Editing an antibody Fv against a DUF2283 domain-containing protein

The target is a DUF2283 domain-containing protein from Flavobacteriales, possibly one domain of a longer chain: MKKKSLVLKLSDNSEVGYLYLPNHPGIGVKGASVKQLPIQKLIKGYKGADIYFDFNDKDELIGIEVLD
The starting antibody Fv, heavy then light, with residues counted straight along each chain: VH: EVQLVESGAEVKKPGASVKVSCKASGYNFARYPMHWVRQAPGQRLEWMGWIRILIGNTKYSQKFQDRVTITRDTSASTAYMELSSLRSEDTAIYYCARADRKVSYDSDSGPSIPLLYWGQGTLVTVSS VL: QSALTQPASVSGSPGQSITISCTGTSSDFDEDTYVSWFQQHPGKAPKLMLYDVSNRASGVSSRFSGSKSGNTASLTISGLQAEDEADYYCSSHDGGGVYVFGGGTKLTVL

This is the structural model for those sequences.
């Protein structure tokens, strides 16, 4: 069975990116993400770009948003 | 300067649909979600939903999920809210609003500033 | 969608301090949610005053302060002025961007 590919979408100026993880149900699927957490909620003292984690209704990580 | 400019007032009959636009300027449109909030006369603010501009995904309030559609046009820096099957109770001012996301290496971990920027509001009147 | 509970109205005289309460459930006010306060003058869009309980938005007077204890958040306005007469809304939101608003409190300055 073919593994789903990682997909990266960038804004026109590449300042915003979204990484679709392999278990993401697909580009354009409504309701896939129900919760987003900033990396600072998960890692105290985090230093780096702003990162947000998207979760589905089973609390599985399905996507990662990065703001540069 | 961040600005959100909404479309003009609308008068609709029951059963029709309305689509309100919100043109953003002064920032990278793809960087921030857009929220929609309404307020009927004499009533509280009601959150309707948001859209993430880059990928187009949405989250809707349970109250509105069967009738609301939020979209965007990234080339026009414009978000849209469409409400269908209008009733007189949908008479309200409809606002677009945006948070300010924190770009930070700061371990204080303060959250983004919520709903800091608001459009001027669009009055939608539903009458027979 | 549940709503946060606020008193319908409060009043005070110029120079006094007043406090507006905002009560929710434990899920509305857990450690993964954030409390904000908005001021709204008639005919105007809401204006963010406080976020994350007690942080003032840029340009907001230090006469506005906020606190939270248990499931109740409070907005305090000291040195009450005529321009403070407005409607005040609390809200809570989570990291997923879902907002719950209070019913609003009309502040009258007598």
């Amino acid at each position: 069975m073919k593994k789903k590919s990682l997909v990266l979408k960038l804004s026109d100026n590449s300042e915003v990116g979204y990484l679709y993880l392999p278990n993401h149900p697909g580009i354009g699927v409504k309701g896939a993400s129900v919760k987003q957490l900033p990396i600072q909620k998960l890692i105290k003292g985090y230093k780096g770009a702003d990162i947000y984690f998207d979760f589905n209704d089973k609390d599985e990580l399905i996507g990662i948003e990065v703001l540069d | 300067e961040v600005q959100l400019v909404e479309s003009g007032a609308e008068v609709k009959k029951p059963g029709a649909s309305v689509k309100v636009s919100c043109k953003a300027s002064g920032y990278n449109f793809a960087r921030y979600p857009m929220h929609w909030v309404r307020q009927a006369p004499g009533q509280r603010l009601e959150w309707m939903g948001w859209i993430r501009i880059l990928i187009g995904n949405t989250k809707y309030s349970q109250k509105f999920q069967d009738r609301v559609t939020i979209t965007r046009d990234t080339s026009a820096s414009t978000a849209y809210m469409e409400l269908s099957s209008l009733r007189s109770e949908d008479t309200a001012i409809y606002y677009c609003a945006r948070a300010d996301r924190k770009v930070s290496y700061d371990s204080d971990s303060g959250p983004s500033i919520p709903l800091l920027y608001w459009g001027q509001g669009t009055l939608v009147t539903v009458s027979s | 969608q549940s709503a946060l509970t606020q008193p319908a109205s409060v009043s005070g005289s110029p120079g006094q301090s007043i406090t507006i309460s905002c009560t929710g459930t434990s899920s509305d006010f857990d450690e993964d949610t954030y409390v904000s306060w908005f001021q709204q003058h008639p005919g105007k869009a809401p204006k963010l005053m406080l976020y994350d309980v007690s942080n003032r938005a840029s340009g907001v007077s230090s006469r506005f302060s906020g606190s939270k204890s248990g499931n109740t958040a409070s907005l305090t306005i000291s040195g009450l002025q005529a321009e403070d007469e407005a409607d005040y809304y609390c809200s809570s939101h989570d990291g997923g961007g879902v907002y719950v608003f209070g019913g609003g409190t009309k502040l009258t300055v007598l």
No binding was measured here: every structure was modelled, and every verdict on binding comes from a computed score of the interface.

1. Trial one edited heavy Leu54 to Phe, in CDR-H2. Annotation: probably a neutral change, so the incumbent, our best design so far, stayed the starting antibody. Leu54 had packed against target Lys9, Ser11, Val16, Gly17 and Tyr18. Phe54 kept all of those and added Leu10, but heavy Ile55 lost its packing on target Tyr20, and the backbone of heavy Val103 lost a hydrogen bond to target Asp50. My inference is that either greasy side chain suits this largely nonpolar patch.

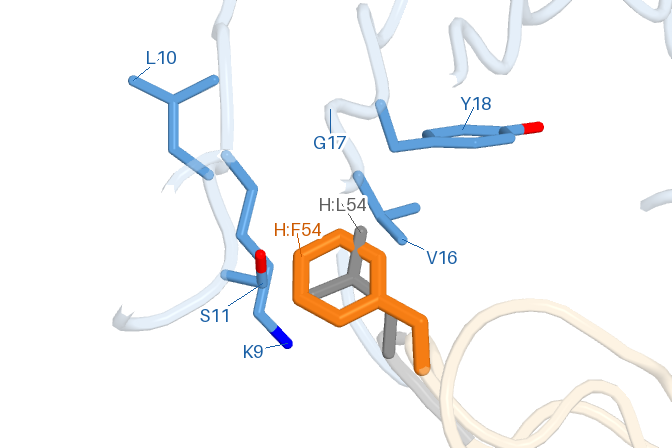
Heavy Leu54 to Phe, with the old side chain in gray, the new one in orange and target residues Lys9, Leu10, Ser11, Val16, Gly17 and Tyr18 in blue. The close-ups each come from a single predicted structure, whose polar contacts are dashed; the text goes by what most predictions agree on, which may be fewer bonds.

2. Trial two edited heavy Tyr105 to Phe, in CDR-H3. If the binder were edited this way, the prediction was that it would bind about as strongly, and the incumbent stood. Tyr105 had packed on target Gly48; Phe105 had no lasting contact with the target. The backbone of light Glu31 also lost its hydrogen bond to target Lys41. Since the contact was lost at little predicted cost, this tyrosine probably contributed little.

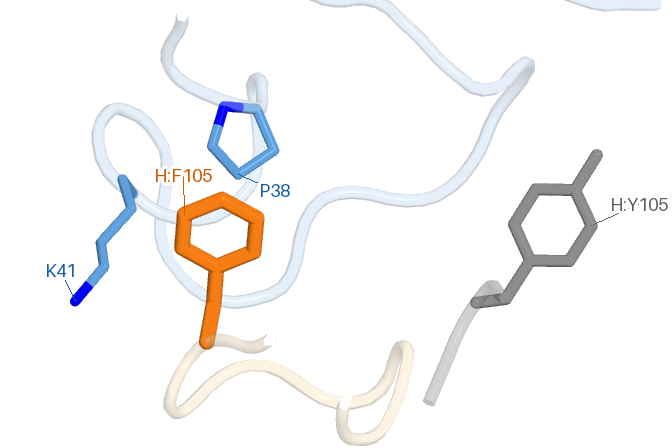
Heavy Tyr105 to Phe, the old binder laid onto the new pose, with target Pro38 and Lys41.

3. Trial three made three edits together: heavy Ile55 to Tyr in CDR-H2, heavy Ser109 to Thr in CDR-H3, and light Asp32 to Leu in CDR-L1. Checked in silico, the set looked like a severe downgrade, and it was dropped. In the incumbent, Ile55 packed on target Tyr18 and Tyr20, Ser109 only brushed Gln40, and light Asp32 formed a salt bridge with Lys41. The model could not place the edited binder reliably, so there are no new contacts to read. Leucine has no charge to pair with Lys41, which may have hurt, but the three effects can't be separated.

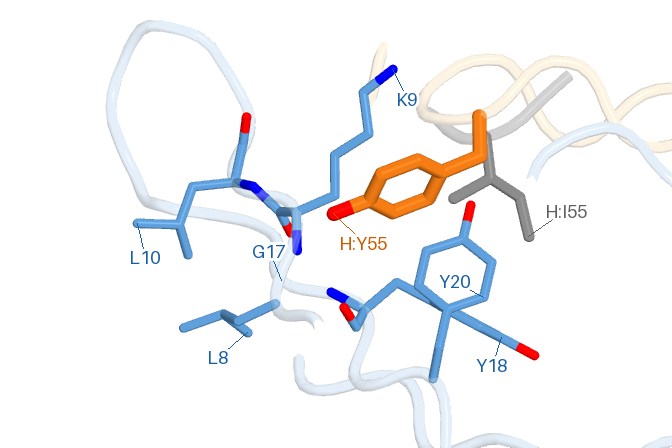
Heavy Ile55 to Tyr, the variant laid onto the earlier design's pose, with target Leu8, Lys9, Leu10, Gly17, Tyr18 and Tyr20.

4. Trial four edited heavy Asn57 to Asp, in CDR-H2. Annotation: probably a better binder, and it became the incumbent. Asn57 had no steady contact with the target. Asp57 packed on target Lys30, and its side chain hydrogen-bonded to the backbone of Gly31. Next door, the backbone of heavy Gly56 picked up a hydrogen bond to Lys30. Backbone hydrogen bonds from heavy Val103 and light Glu31 were lost. The likely reason for the gain is charge: an acidic side chain beside a basic one.

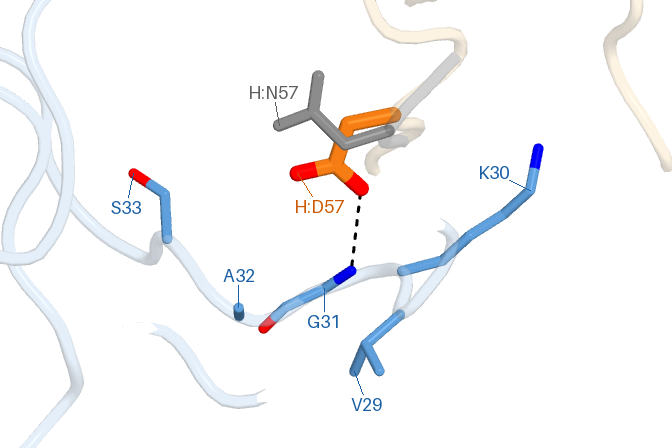
Heavy Asn57 to Asp, with target Val29, Lys30, Gly31, Ala32 and Ser33.

5. Trial five went back to position 54, editing heavy Leu54 to Glu. If the binder were edited this way, it was predicted to bind far less strongly, and the incumbent held. Leu54 still packed on Lys9, Ser11, Val16, Gly17 and Tyr18 of the target, and its backbone now hydrogen-bonded to Lys9. With Glu54 the model found no dependable pose. A charged side chain probably sits poorly in a mostly nonpolar patch, even with Lys9 at its edge.

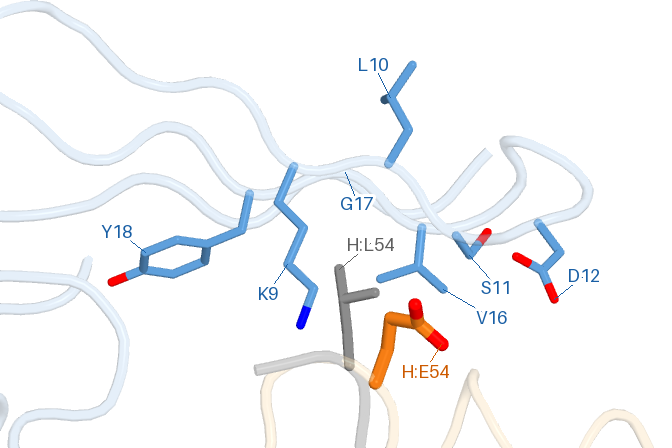
Heavy Leu54 to Glu, with target Lys9, Leu10, Ser11, Asp12, Val16, Gly17 and Tyr18.

6. Trial six edited heavy Arg101 to Ile, in CDR-H3. Checked in silico, it looked like a downgrade, so the incumbent was kept. Arg101 had packed on target Tyr52 and Leu67 and formed a salt bridge with Glu65. Ile101 held no steady contact, and the contacts of heavy Gly56 and Asp57 with Lys30 and Gly31 went too. Isoleucine is greasy but uncharged, so it could not replace the salt bridge, which is probably part of the loss.

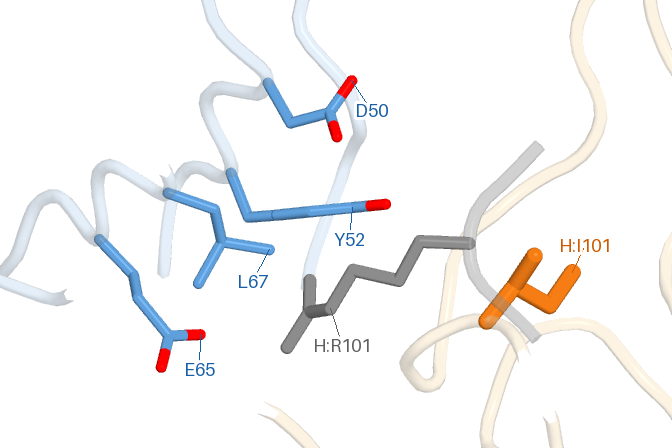
Heavy Arg101 to Ile, with target Asp50, Tyr52, Glu65 and Leu67.

7. Trial seven combined heavy Ala30 to Lys in CDR-H1, heavy Arg52 to Lys in CDR-H2, and heavy Ser107 to Asn in CDR-H3. Annotation: probably a much worse binder, and it was not carried forward. Lys30 of the heavy chain gained a salt bridge with target Asp12. Arg52 had bridged both Asp54 and Glu65; Lys52 kept only Asp54. Asn107 lost the faint contacts Ser107 had made with Lys41 and Lys44. The whole pose shifted, and heavy Gly56 and Asp57 lost contacts with target Lys30. The shift may have cost more than the new salt bridge returned, but no single edit can be blamed.

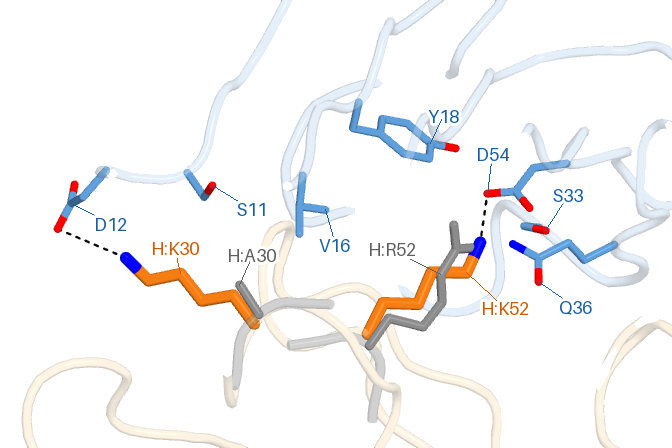
Heavy Arg52 to Lys and heavy Ala30 to Lys, with target Ser11, Asp12, Val16, Tyr18, Ser33, Gln36 and Asp54.

8. Trial eight combined heavy Asp57 to Arg, heavy Arg101 to Leu and heavy Ser107 to Tyr. If the binder were edited this way, it was predicted to bind far less strongly, and the incumbent stayed. The edits replaced Asp57, which touched target Lys30 and Gly31, and Arg101, with its salt bridge to Glu65; Ser107 had made only faint contacts. The variant had no trustworthy modelled pose. Arg57 would put positive charge near Lys30, a plausible problem, though the trial doesn't isolate it.

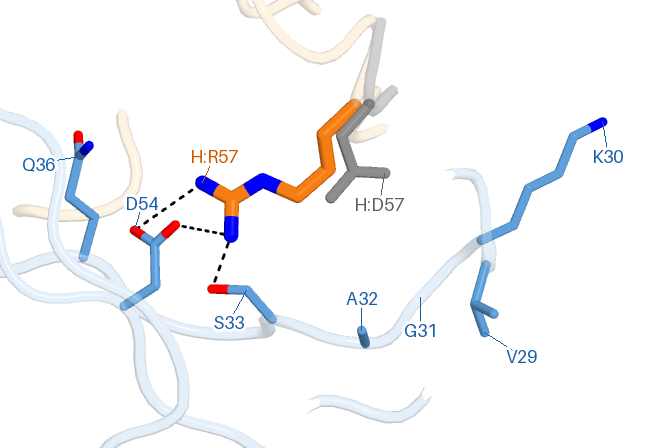
Heavy Asp57 to Arg, with target Val29, Lys30, Gly31, Ala32, Ser33, Gln36 and Asp54.

9. Trial nine combined heavy Thr58 to Tyr and heavy Lys59 to Glu, both in CDR-H2, with heavy Arg101 to Ser. Checked in silico, it looked like a severe downgrade, and the incumbent survived. Yet there were new contacts: Tyr58 packed on target Val29 and Lys30, and Glu59 formed a salt bridge with Lys30 and hydrogen-bonded to the backbone of Gly31. Meanwhile Ser101 only grazed Asp50, losing Tyr52, Leu67 and the Glu65 salt bridge. Serine is small and uncharged, so losing the arginine probably mattered, but the contacts alone don't explain so large a drop.

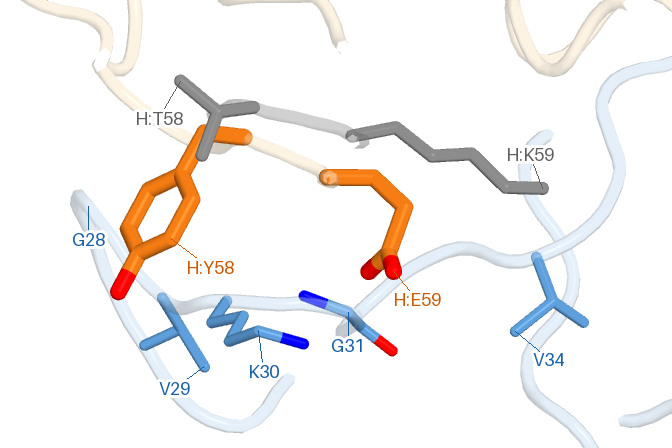
Heavy Thr58 to Tyr and heavy Lys59 to Glu, with target Gly28, Val29, Lys30, Gly31 and Val34.

10. Trial ten combined heavy Arg101 to Gly with heavy Ser109 to Ala. Annotation: probably a worse binder, so nothing was carried forward. Gly101 had no steady contact, while Ala109 touched Pro38 and Gln40 as lightly as Ser109 had touched Lys41. Heavy Asp57 lost its packing on target Lys30 and came close to Asp54, a like charge. Glycine has no side chain to do the arginine's work, the likelier source of the loss.

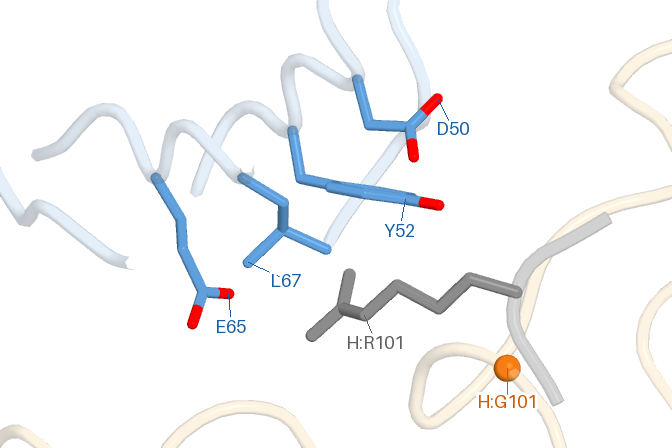
Heavy Arg101 to Gly, with target Asp50, Tyr52, Glu65 and Leu67.

11. Trial eleven edited heavy Asp57 to Tyr, alone. If the binder were edited this way, it was predicted to bind less strongly, and the incumbent remained. Tyr57 packed on target Ser33 instead of Lys30, and the hydrogen bond to the Gly31 backbone disappeared, as did the one from the Gly56 backbone to Lys30. The aromatic ring brought size but no negative charge for the lysine, which probably explains the drop.

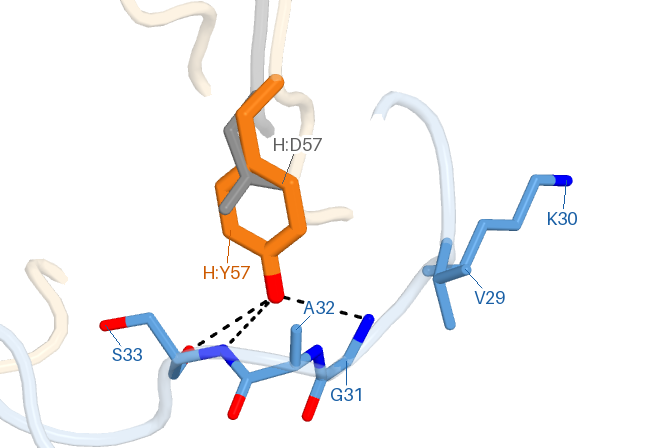
Heavy Asp57 to Tyr, with target Val29, Lys30, Gly31, Ala32 and Ser33.

12. Trial twelve combined heavy Asp57 to Trp with heavy Arg101 to Leu. Checked in silico, it looked like a severe downgrade, and the incumbent was unchanged. Trp57 packed on target Ser33, much as Tyr57 had. Leu101 still packed on Tyr52 but lost Leu67 and the salt bridge with Glu65. Two charged side chains had gone, so both probably contributed, in shares we can't assign.

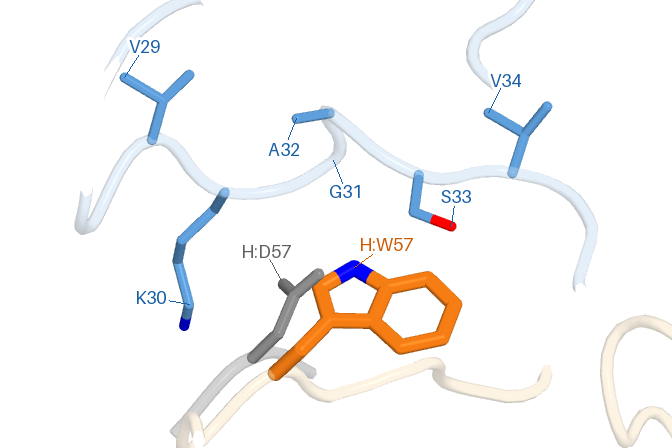
Heavy Asp57 to Trp, with target Val29, Lys30, Gly31, Ala32, Ser33 and Val34.

13. Trial thirteen combined heavy Leu54 to Phe and heavy Gly56 to Asp, in CDR-H2, with heavy Ser109 to Gln in CDR-H3. Annotation: probably a better binder, and it became the incumbent. Phe54 kept leucine's contacts and added target Leu10. Asp56 kept the backbone hydrogen bond to Lys30 and added a salt bridge with it. Gln109 had no steady contact, while heavy Arg101 gained a hydrogen bond to Gln36. The new charge pair is a plausible source of the gain, since Phe54 alone had been neutral on the starting design, but the edits were not separated.

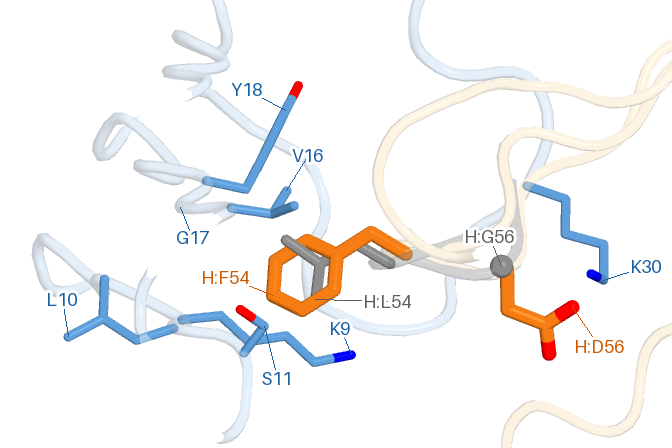
Heavy Leu54 to Phe and heavy Gly56 to Asp, with target Lys9, Leu10, Ser11, Val16, Gly17, Tyr18 and Lys30.

14. Trial fourteen combined heavy Arg52 to Lys, heavy Phe54 to Trp and heavy Tyr105 to Pro. If the binder were edited this way, it was predicted to bind less strongly, and the incumbent stayed put. Lys52 again kept target Asp54 but lost Glu65. Trp54 still packed on Lys9, Leu10, Ser11 and Val16, but no longer on Gly17 or Tyr18. Position 105 had no steady contact before or after. Tryptophan may simply be too bulky here, though the lysine could share the blame.

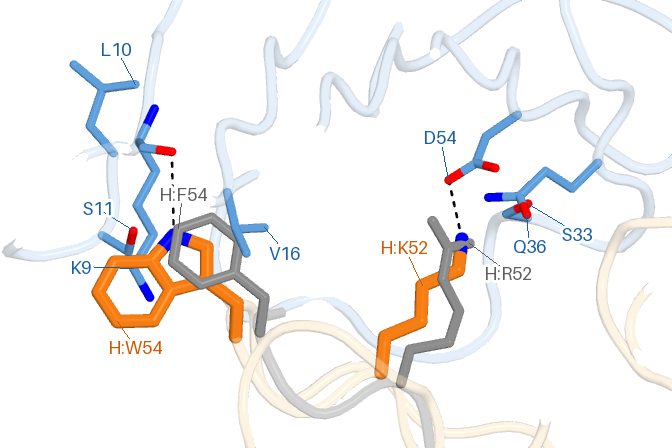
Heavy Phe54 to Trp and heavy Arg52 to Lys, with target Lys9, Leu10, Ser11, Val16, Ser33, Gln36 and Asp54.

15. Trial fifteen moved to the light chain, combining Tyr34 to Met in CDR-L1 with Gly95 to Arg in CDR-L3. Checked in silico, it looked like an upgrade, and it became the incumbent. Met34 lost tyrosine's packing on target Lys41. Arg95 kept the backbone hydrogen bond with Gln36 and packed on Lys35 and Leu37, despite sitting near the like charge of Lys41. The added contact from the longer side chain probably helped, but the pair was tested only together.

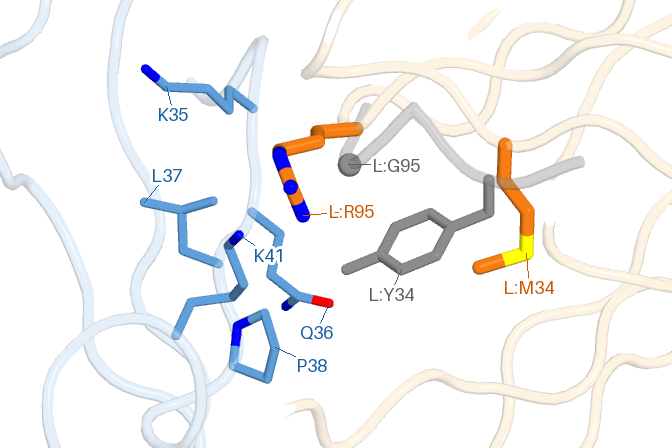
Light Gly95 to Arg and light Tyr34 to Met, with target Lys35, Gln36, Leu37, Pro38 and Lys41.

16. Trial sixteen combined heavy Arg101 to Val, heavy Asp108 to Trp and heavy Gly110 to Leu, all in CDR-H3. Annotation: probably a much worse binder, and the incumbent stood. Trp108 packed on target Lys41, Ile43 and Lys44, but Val101 only skimmed Asp50, giving up Gln36, Tyr52, Leu67 and Glu65. Leu110 found no steady contact. Valine's lack of charge is a likely part of the loss, though three edits moved at once.

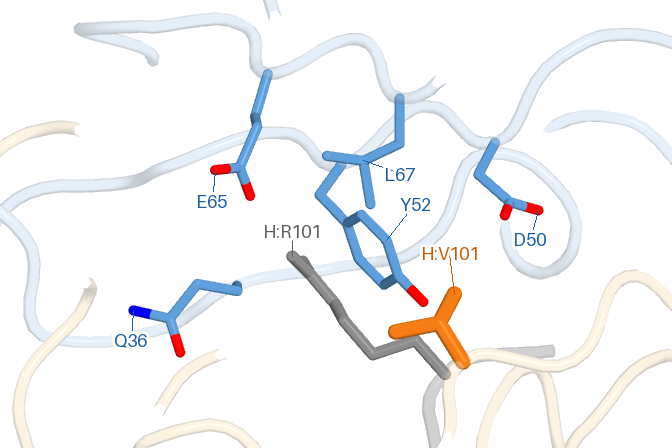
Heavy Arg101 to Val, with target Gln36, Asp50, Tyr52, Glu65 and Leu67.

The overall best was therefore the design from trial fifteen, predicted to bind far better than the start. It carries heavy Leu54 to Phe, Gly56 to Asp, Asn57 to Asp and Ser109 to Gln, and light Tyr34 to Met and Gly95 to Arg: VH: EVQLVESGAEVKKPGASVKVSCKASGYNFARYPMHWVRQAPGQRLEWMGWIRIFIDDTKYSQKFQDRVTITRDTSASTAYMELSSLRSEDTAIYYCARADRKVSYDSDQGPSIPLLYWGQGTLVTVSS VL: QSALTQPASVSGSPGQSITISCTGTSSDFDEDTMVSWFQQHPGKAPKLMLYDVSNRASGVSSRFSGSKSGNTASLTISGLQAEDEADYYCSSHDRGGVYVFGGGTKLTVL

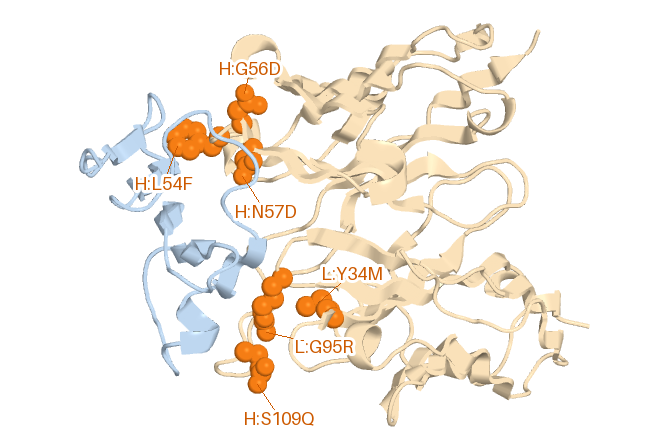
The whole final complex, target in pale blue and binder in pale orange, with the side chains that differ from the start as orange spheres.

What did this target want from a binder, as far as the predictions go? They favored keeping arginine at heavy 101, facing Glu65, Tyr52 and Leu67: all five replacements ranked lower, though only isoleucine was tried alone. At heavy 57 they favored aspartate near Lys30; tyrosine alone was worse, and arginine and tryptophan fared badly in combinations. Aspartate at heavy 56 may add to that charge pairing. Heavy 54 called for a greasy side chain, leucine or phenylalanine, and not glutamate; tryptophan is doubtful. Arginine at heavy 52 looks worth keeping, because lysine lost Glu65 both times, always alongside other edits. On the light chain, arginine at 95 is promising but unisolated. Heavy 105 seems tolerant, at least of phenylalanine. And new contacts elsewhere did not rescue designs that had lost Arg101.